Student: The target is a lipocalin/cytosolic fatty-acid binding domain-containing protein from Homalodisca.

Target sequence: MVSSALFCLFLVPYVLTDDVCDLCPGTIPLQRVPSTGVGTWWTVLATNTSSGQCGIRNNQPPCECTGFQINCNLHQSYIPDYNVTVFGYNTKTYVYERKQAELSLVDEYQPWAIFNFKDKSSGSTTVMSALDTDDHKTFIIFYLCGVTTAEGEPIVIVVAKSKDGLSSESQERVDAVLKANNICKDKLVAFNTSECADI

Starting minibinder sequence: GITIEEFPLSSGSLYIAYKDSNGSAFAFYYDKKDDSVTGLAASKFISDAALDAMLAKVEDPKVQEKMRAFYEKLKARYEAYKARQ

Computed backbone of the complex, before any changes:
Amino acid sequence: MVSSALFCLFLVPYVLTDDVCDLCPGTIPLQRVPSTGVGTWWTVLATNTSSGQCGIRNNQPPCECTGFQINCNLHQSYIPDYNVTVFGYNTKTYVYERKQAELSLVDEYQPWAIFNFKDKSSGSTTVMSALDTDDHKTFIIFYLCGVTTAEGEPIVIVVAKSKDGLSSESQERVDAVLKANNICKDKLVAFNTSECADI
Amino acid sequence: GITIEEFPLSSGSLYIAYKDSNGSAFAFYYDKKDDSVTGLAASKFISDAALDAMLAKVEDPKVQEKMRAFYEKLKARYEAYKARQ
């Protein structure tokens, strides 16, 4: 660090005093942990959404078997930037629809799991947080910040590492986190992913 | 207002969450199987009084001690991270 340039650089980061959690009011976002969320994750419980191509915003017929395939960004091995394939099976066309996205921290200087989720084809960005995970072993709870359904419901996506879904212990933990975050579980749709074809 | 909610699981594991009207929030997950604590936090660590109130809800004093130790370690790591910015 050099004296005057570092002083200006320190002032610039400190002027960015906005708390990224303010982009996700009323939630308790997860602190980032050293483990990664790399892998294929299947949607097992989510807000009913039916907008657009199959994936995180369309999990209703003819869409099913939705999820994320999360990979490290090859250009930055330490910064938690990920390439994401959003997928969903279209039962009318008998193929997985796939969209490319990027998941990157809103502010790398704040330790919370609050990300920009950017659709690479349209450039559209949504703020997305993780509310809880068991160290990326079996589940992740994703929450889309500042976005609701037309009925005003928050958009929540619970993903499991196994197509067989969540253990009873993990389901109880997920239920607790949803309730603590004022998310009404009976407004969510459960999905059986056990018969989903491999992506 | 202040809310403290406990969610005991059938296994003996516990999720407990604190929220206040100032946007401070913190939660613990105690895993009975591993006898381990993890924490979840919003942008603000809570006051000592709030932490005391939260932990007073936890019946097992050994779990209270683990939660407090975890909280203090996490806060120290966060402050060290902030100091390197």

All structures and binding changes here are computed predictions, with no measurement to confirm them.

How does the K19R mutant stack up against the starting design?

Tutor: It is predicted to come out ahead. On the binder's second strand, Lys19 rests against target Ile28 and hydrogen-bonds to the backbone of target Ala180. Arginine gives up the Ile28 contact but bonds to the backbones of both Gly26 and Ala180. Its broad guanidinium group probably helps by bridging a target loop and helix. K19R is carried forward.

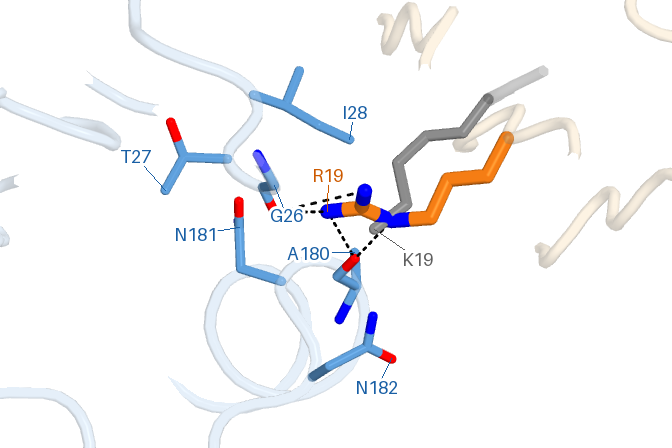
K19R, with the old side chain gray, the new one orange, and target residues including Gly26, Ile28 and Ala180 blue. In every panel, a dashed line is a polar contact in that particular model; the description keeps to bonds found in a majority of the models.

Student: Does R19Y make this a weaker binder?

Tutor: Yes, it is predicted to be weaker. Tyrosine loses the backbone hydrogen bonds and only grazes target Ala180, which supports the bridging idea. The binder's second helix also loses contacts with target Gln110 and Pro111. Arg19 stays.

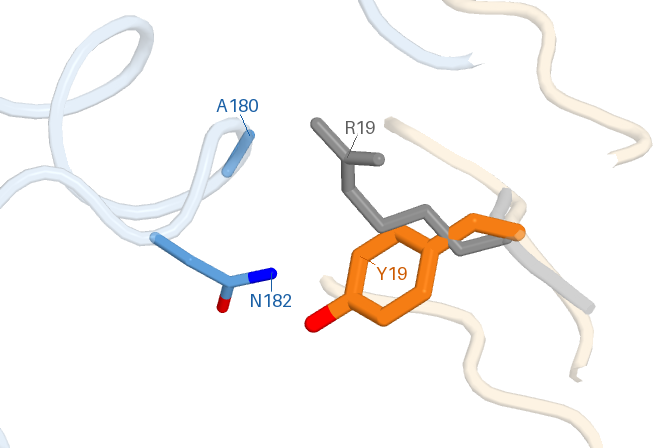
R19Y near target Ala180 and Asn182, with the old binder laid onto the new pose.

Student: Does R84E tend to improve or spoil binding?

Tutor: Neither, in the prediction. Arg84, on the binder's second helix, only brushes target Tyr109, and glutamate finds no lasting partner. That helix loses contacts with target Gln110 and Pro111, at no evident cost. The mutation is not kept.

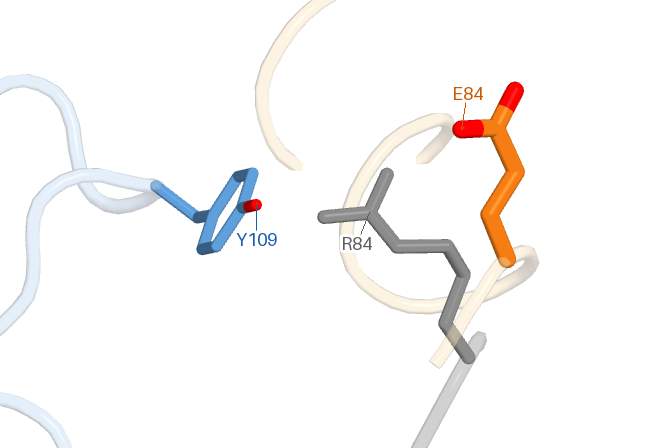
R84E beside target Tyr109.

Student: What is the expected outcome of L40N relative to the best design so far?

Tutor: Binding is likely improved. Leu40, on the binder's fourth strand, lies against target Asp132, a greasy group beside a charge. Asparagine instead fits against target Ile28, Pro29 and Leu30 and hydrogen-bonds to the backbone of Leu131. A polar side chain seems better suited to this patch, where backbone groups and a carboxylate are within reach. L40N is carried forward.

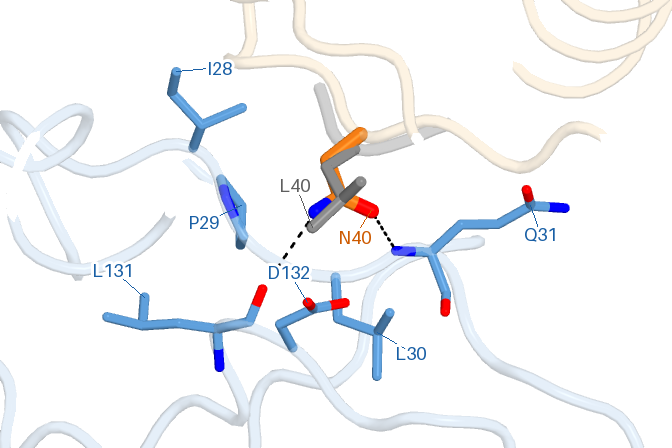
L40N among target Ile28, Pro29, Leu30, Leu131 and Asp132.

Student: Where does R77Q stand against the design carrying K19R+L40N?

Tutor: Roughly level in predicted binding. Arginine and glutamine alike only skim target Gln31 and Pro111 from the binder's second helix, so little changes. Arg77 stays.

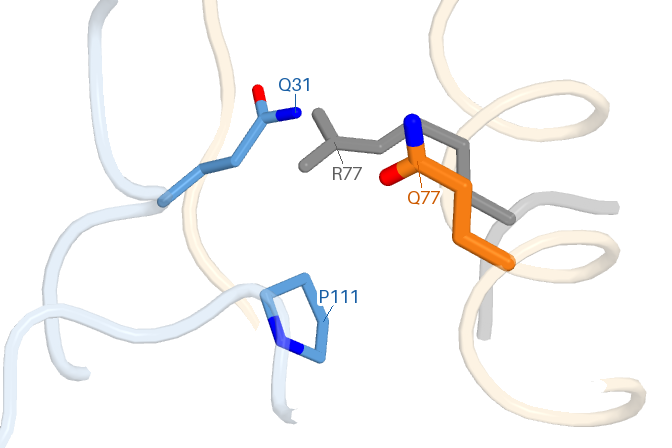
R77Q near target Gln31 and Pro111.

Student: Does Y15H weaken binding?

Tutor: Yes, modelled binding is weaker. Tyr15, on the binder's second strand, sits against Ala176 and Val177 of a target helix. Histidine touches the same residues, so the contacts alone don't explain the drop. Perhaps its smaller, more polar ring covers this nonpolar patch less well. Tyr15 stays.

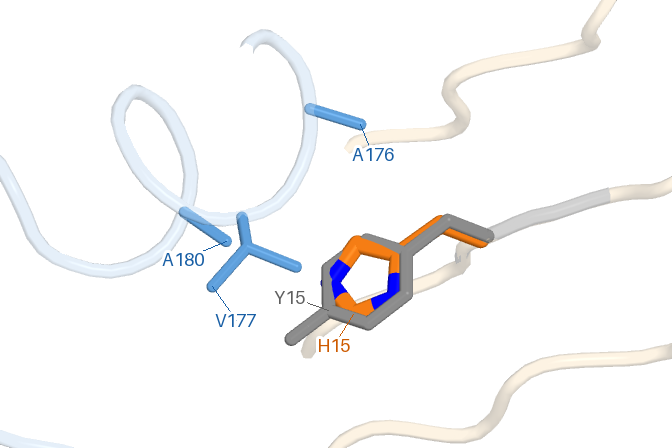
Y15H beside target Ala176, Val177 and Ala180.

Student: Would Y29E help or harm binding?

Tutor: It is predicted to harm it greatly. Tyr29, on the binder's third strand, lies against target Arg173 and hydrogen-bonds to target Glu169. Glutamate forms a salt bridge with Arg173, but loses the Glu169 bond and brings its negative charge close to target Asp132. Repulsion in these acidic surroundings plausibly outweighs the new ion pair. Tyr29 stays.

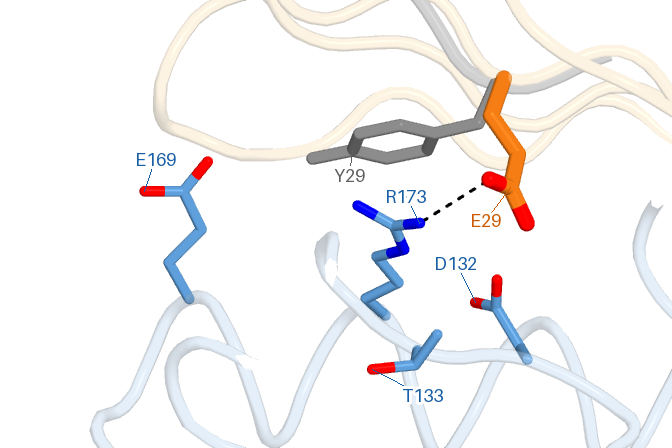
Y29E among target Asp132, Glu169 and Arg173.

Student: What outcome is expected for R77L?

Tutor: Binding is likely comparable to the best design so far. Leucine loses the faint contacts of binder Arg77 with target Gln31 and Pro111, which suggests they contribute little. Elsewhere, binder Arg19 settles against target Ile28. The mutation is not kept.

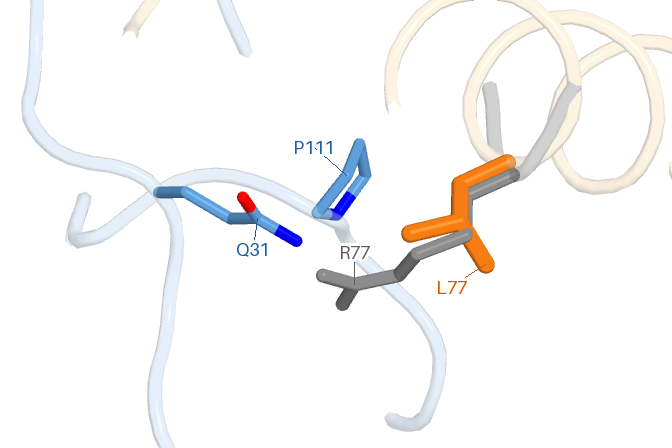
R77L near target Gln31 and Pro111.

Student: How does the S10K mutant compare with the best design so far?

Tutor: It is predicted to be about level. Ser10, in a binder loop, hydrogen-bonds to target Glu172 through both backbone and side chain. Lysine keeps the backbone bond and lies along Glu172, but the opposite charges bring no evident benefit. Ser10 stays.

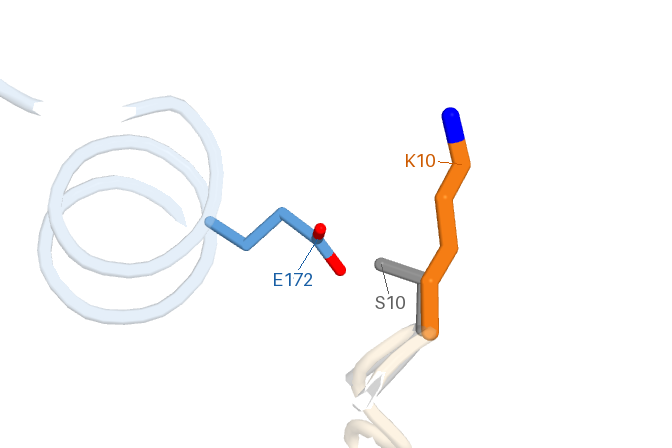
S10K beside target Glu172.

Student: Is the L9E mutant a weaker binder?

Tutor: Yes, far weaker by prediction. Leu9, on the binder's first strand, nestles against target Glu172 and Arg173, whose side chains offer hydrocarbon stems beneath their charged tips. Glutamate lies against target Ser168 and Glu172 instead, putting like charges together. Binder Ser11 and Tyr29 also lose their hydrogen bonds to target Glu169, so repulsion may unsettle this whole stretch. Leu9 stays.

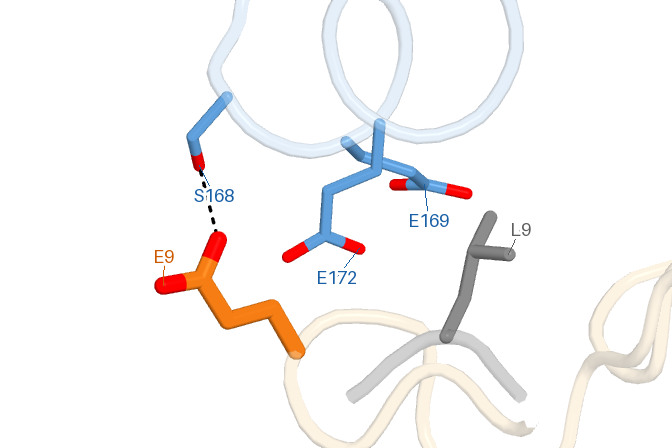
L9E near target Ser168, Glu169 and Glu172, with the old binder laid onto the new pose.

Student: Does Q85R tend to improve binding or spoil it?

Tutor: It seems to do neither in the model. Gln85, the binder's last residue, makes only glancing contact with target Asp18. Arginine also reaches toward target Asp107, but forms no salt bridge with either. Gln85 stays.

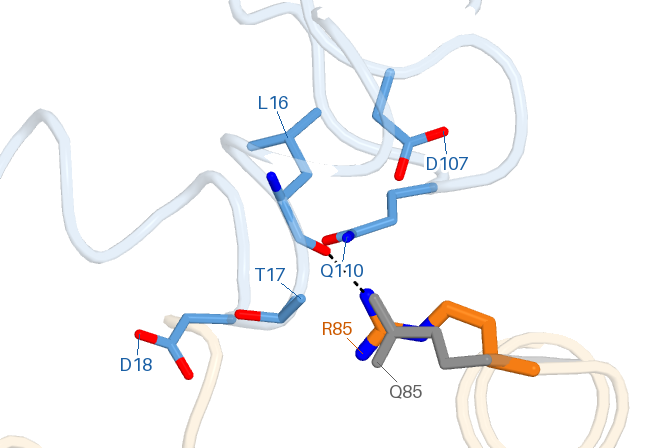
Q85R near target Asp18, Asp107 and Gln110.

Student: What should be expected from A41Y?

Tutor: Binding is likely improved over the best design so far. Ala41, on the binder's fourth strand, makes a backbone hydrogen bond to target Trp112. Tyrosine keeps it and adds a ring that presses against target Gln31 and Trp112, probably filling space that alanine leaves open. The gain comes even though binder Asn40 loses its contact with target Ile28 and its bond to target Leu131. A41Y is carried forward.

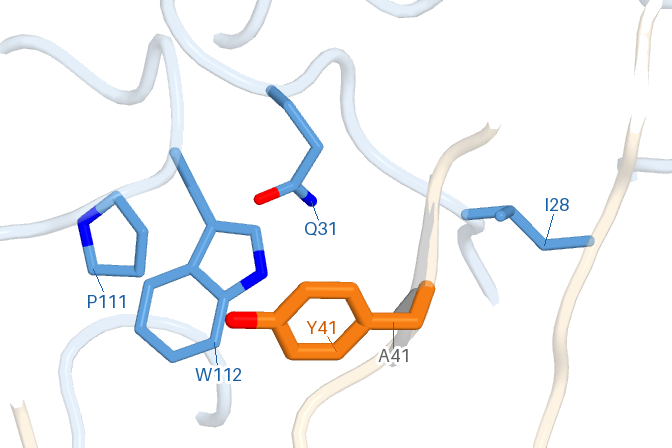
A41Y among target Ile28, Gln31, Pro111 and Trp112.

Student: With K19R+L40N+A41Y in place, how does R77Q stack up?

Tutor: Roughly level again, as predicted. Binder Arg77 now grazes target Arg32, while glutamine grazes target Gln31. The position remains at the fringe of the interface, and Arg77 stays.

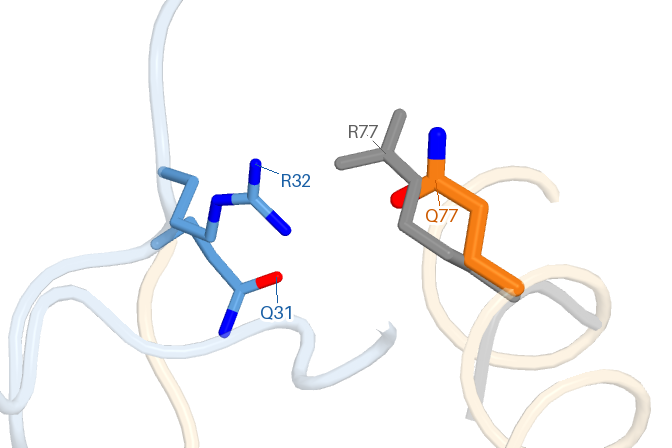
R77Q near target Gln31 and Arg32.

Student: Does N40R make binding weaker?

Tutor: No, predicted binding is essentially unchanged. Binder Asn40 now lies along target Pro29, Leu30 and Gln31 and hydrogen-bonds to the Gln31 backbone. Arginine contacts target Ile28 and Leu30 and forms a salt bridge with Asp132, but also approaches the target's positive Arg173. The gains and losses may cancel. Asn40 stays.

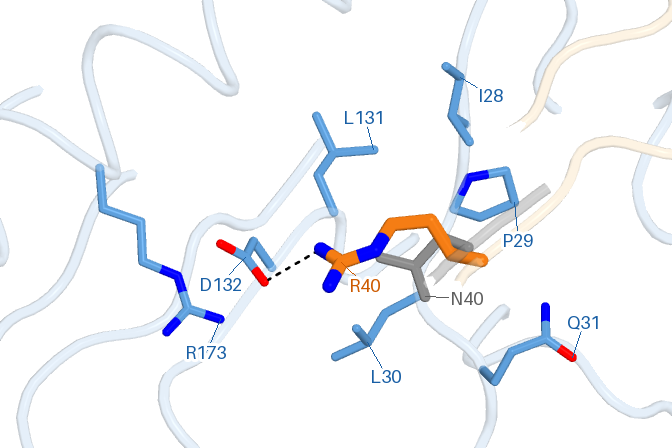
N40R among target Ile28, Leu30, Gln31, Asp132 and Arg173.

Student: Is Y29N more apt to improve or spoil binding?

Tutor: It is predicted to do neither. Asparagine keeps binder Tyr29's contact with target Arg173 and loses the hydrogen bond to target Glu169, while other binder residues gain contacts with target Asp18, Val20 and Asp22. The ring thus looks dispensable, which points to charge as the trouble with Y29E, although that mutant lacks Tyr41. Tyr29 stays.

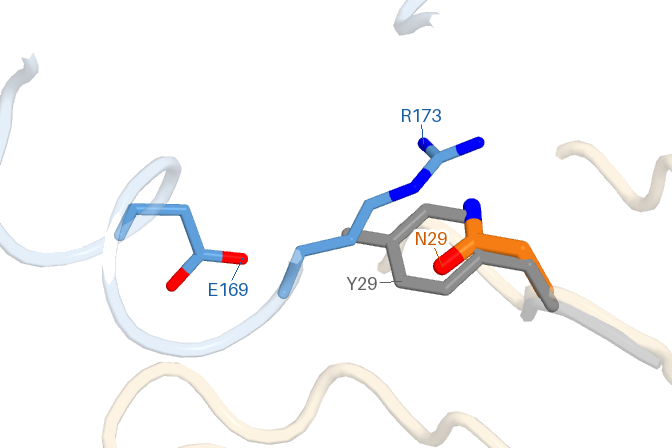
Y29N beside target Glu169 and Arg173.

Student: Give the expected outcome of S10R.

Tutor: Likely comparable to the best design so far. Like lysine, arginine trades binder Ser10's side-chain hydrogen bond for contact along target Glu172 and preserves the backbone bond. That shared backbone bond may be what matters here. The mutation is not kept.

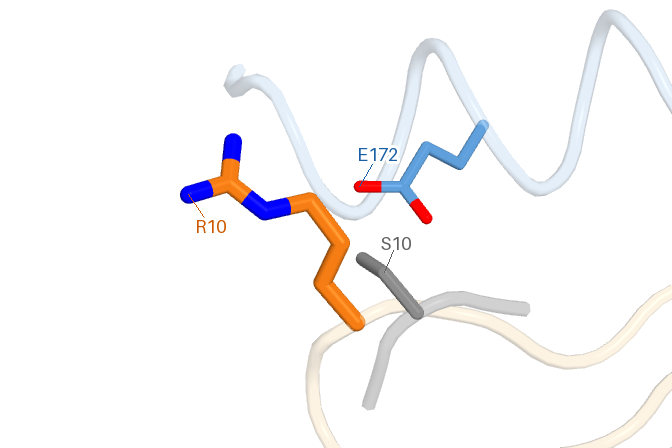
S10R beside target Glu172.

Student: Where does F7W stand against the best design so far?

Tutor: About level in computed binding. Phe7, on the binder's first strand, covers target Ala176 and Lys179. Tryptophan extends to target Ala180 as well, but phenylalanine apparently supplies enough surface already. Phe7 stays.

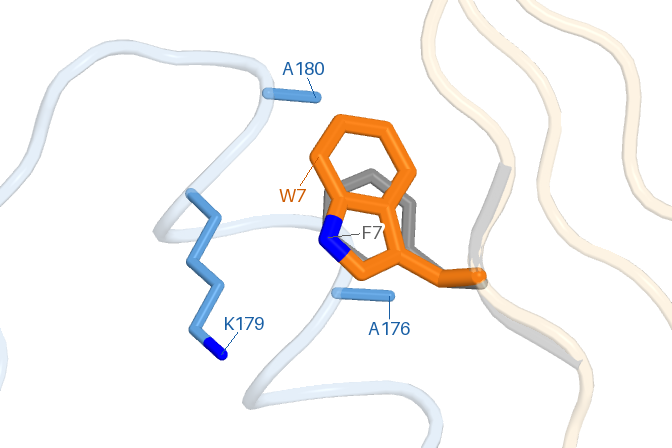
F7W beside target Ala176, Lys179 and Ala180.

Student: Does Y81L give a weaker binder?

Tutor: Yes, it is expected to be weaker. Tyr81, on the binder's second helix, spreads across the target loop of Tyr109, Gln110, Pro111 and Trp112. Leucine scarcely reaches Tyr109, suggesting that it takes a long, flat side chain to cover this loop. Tyr81 stays.

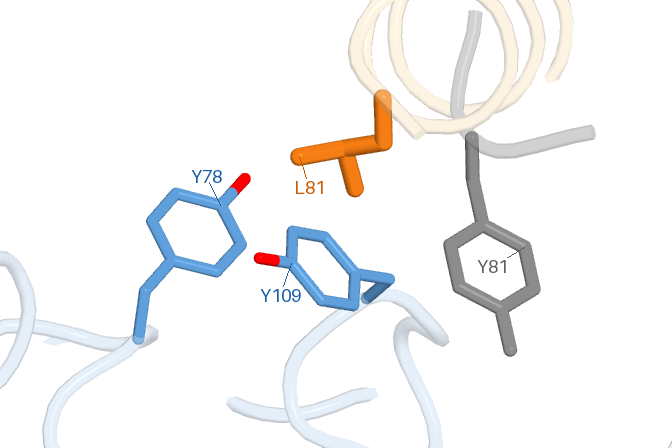
Y81L with target Tyr78 and Tyr109, the old binder laid onto the new pose.

Student: Which design is best overall?

Tutor: The K19R+L40N+A41Y mutant. It is predicted to bind far better than the start, and its interface is modelled with confidence.

Its sequence: GITIEEFPLSSGSLYIAYRDSNGSAFAFYYDKKDDSVTGNYASKFISDAALDAMLAKVEDPKVQEKMRAFYEKLKARYEAYKARQ

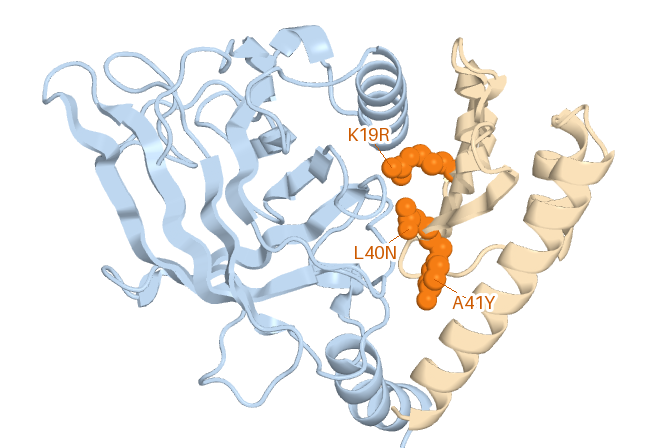
The whole final complex, with the target pale blue, the binder pale orange, and the side chains changed by K19R+L40N+A41Y as orange spheres.

Student: What does this target want from a binder?

Tutor: Along the target helix from Glu169 to Ala180, the predictions favor nonpolar cover from binder Leu9 and Tyr15, with either phenylalanine or tryptophan at position 7. Arginine is favored at binder position 19, where it links that helix to the backbone of target Gly26.

Across the target's loops, they favor a polar residue at binder position 40, with asparagine and arginine doing about equally well. They also favor tyrosine at binder position 41, against target Gln31 and Trp112, and at binder position 81, over target Tyr109 to Trp112. Binder positions 10, 77, 84 and 85 tolerate the mutations tried, and position 29 accepts asparagine.

Above all, the predictions argue against glutamate at binder positions 9 and 29, close to target Glu172 and Asp132 respectively. They also disfavor tyrosine at binder position 19, histidine at 15 and leucine at 81.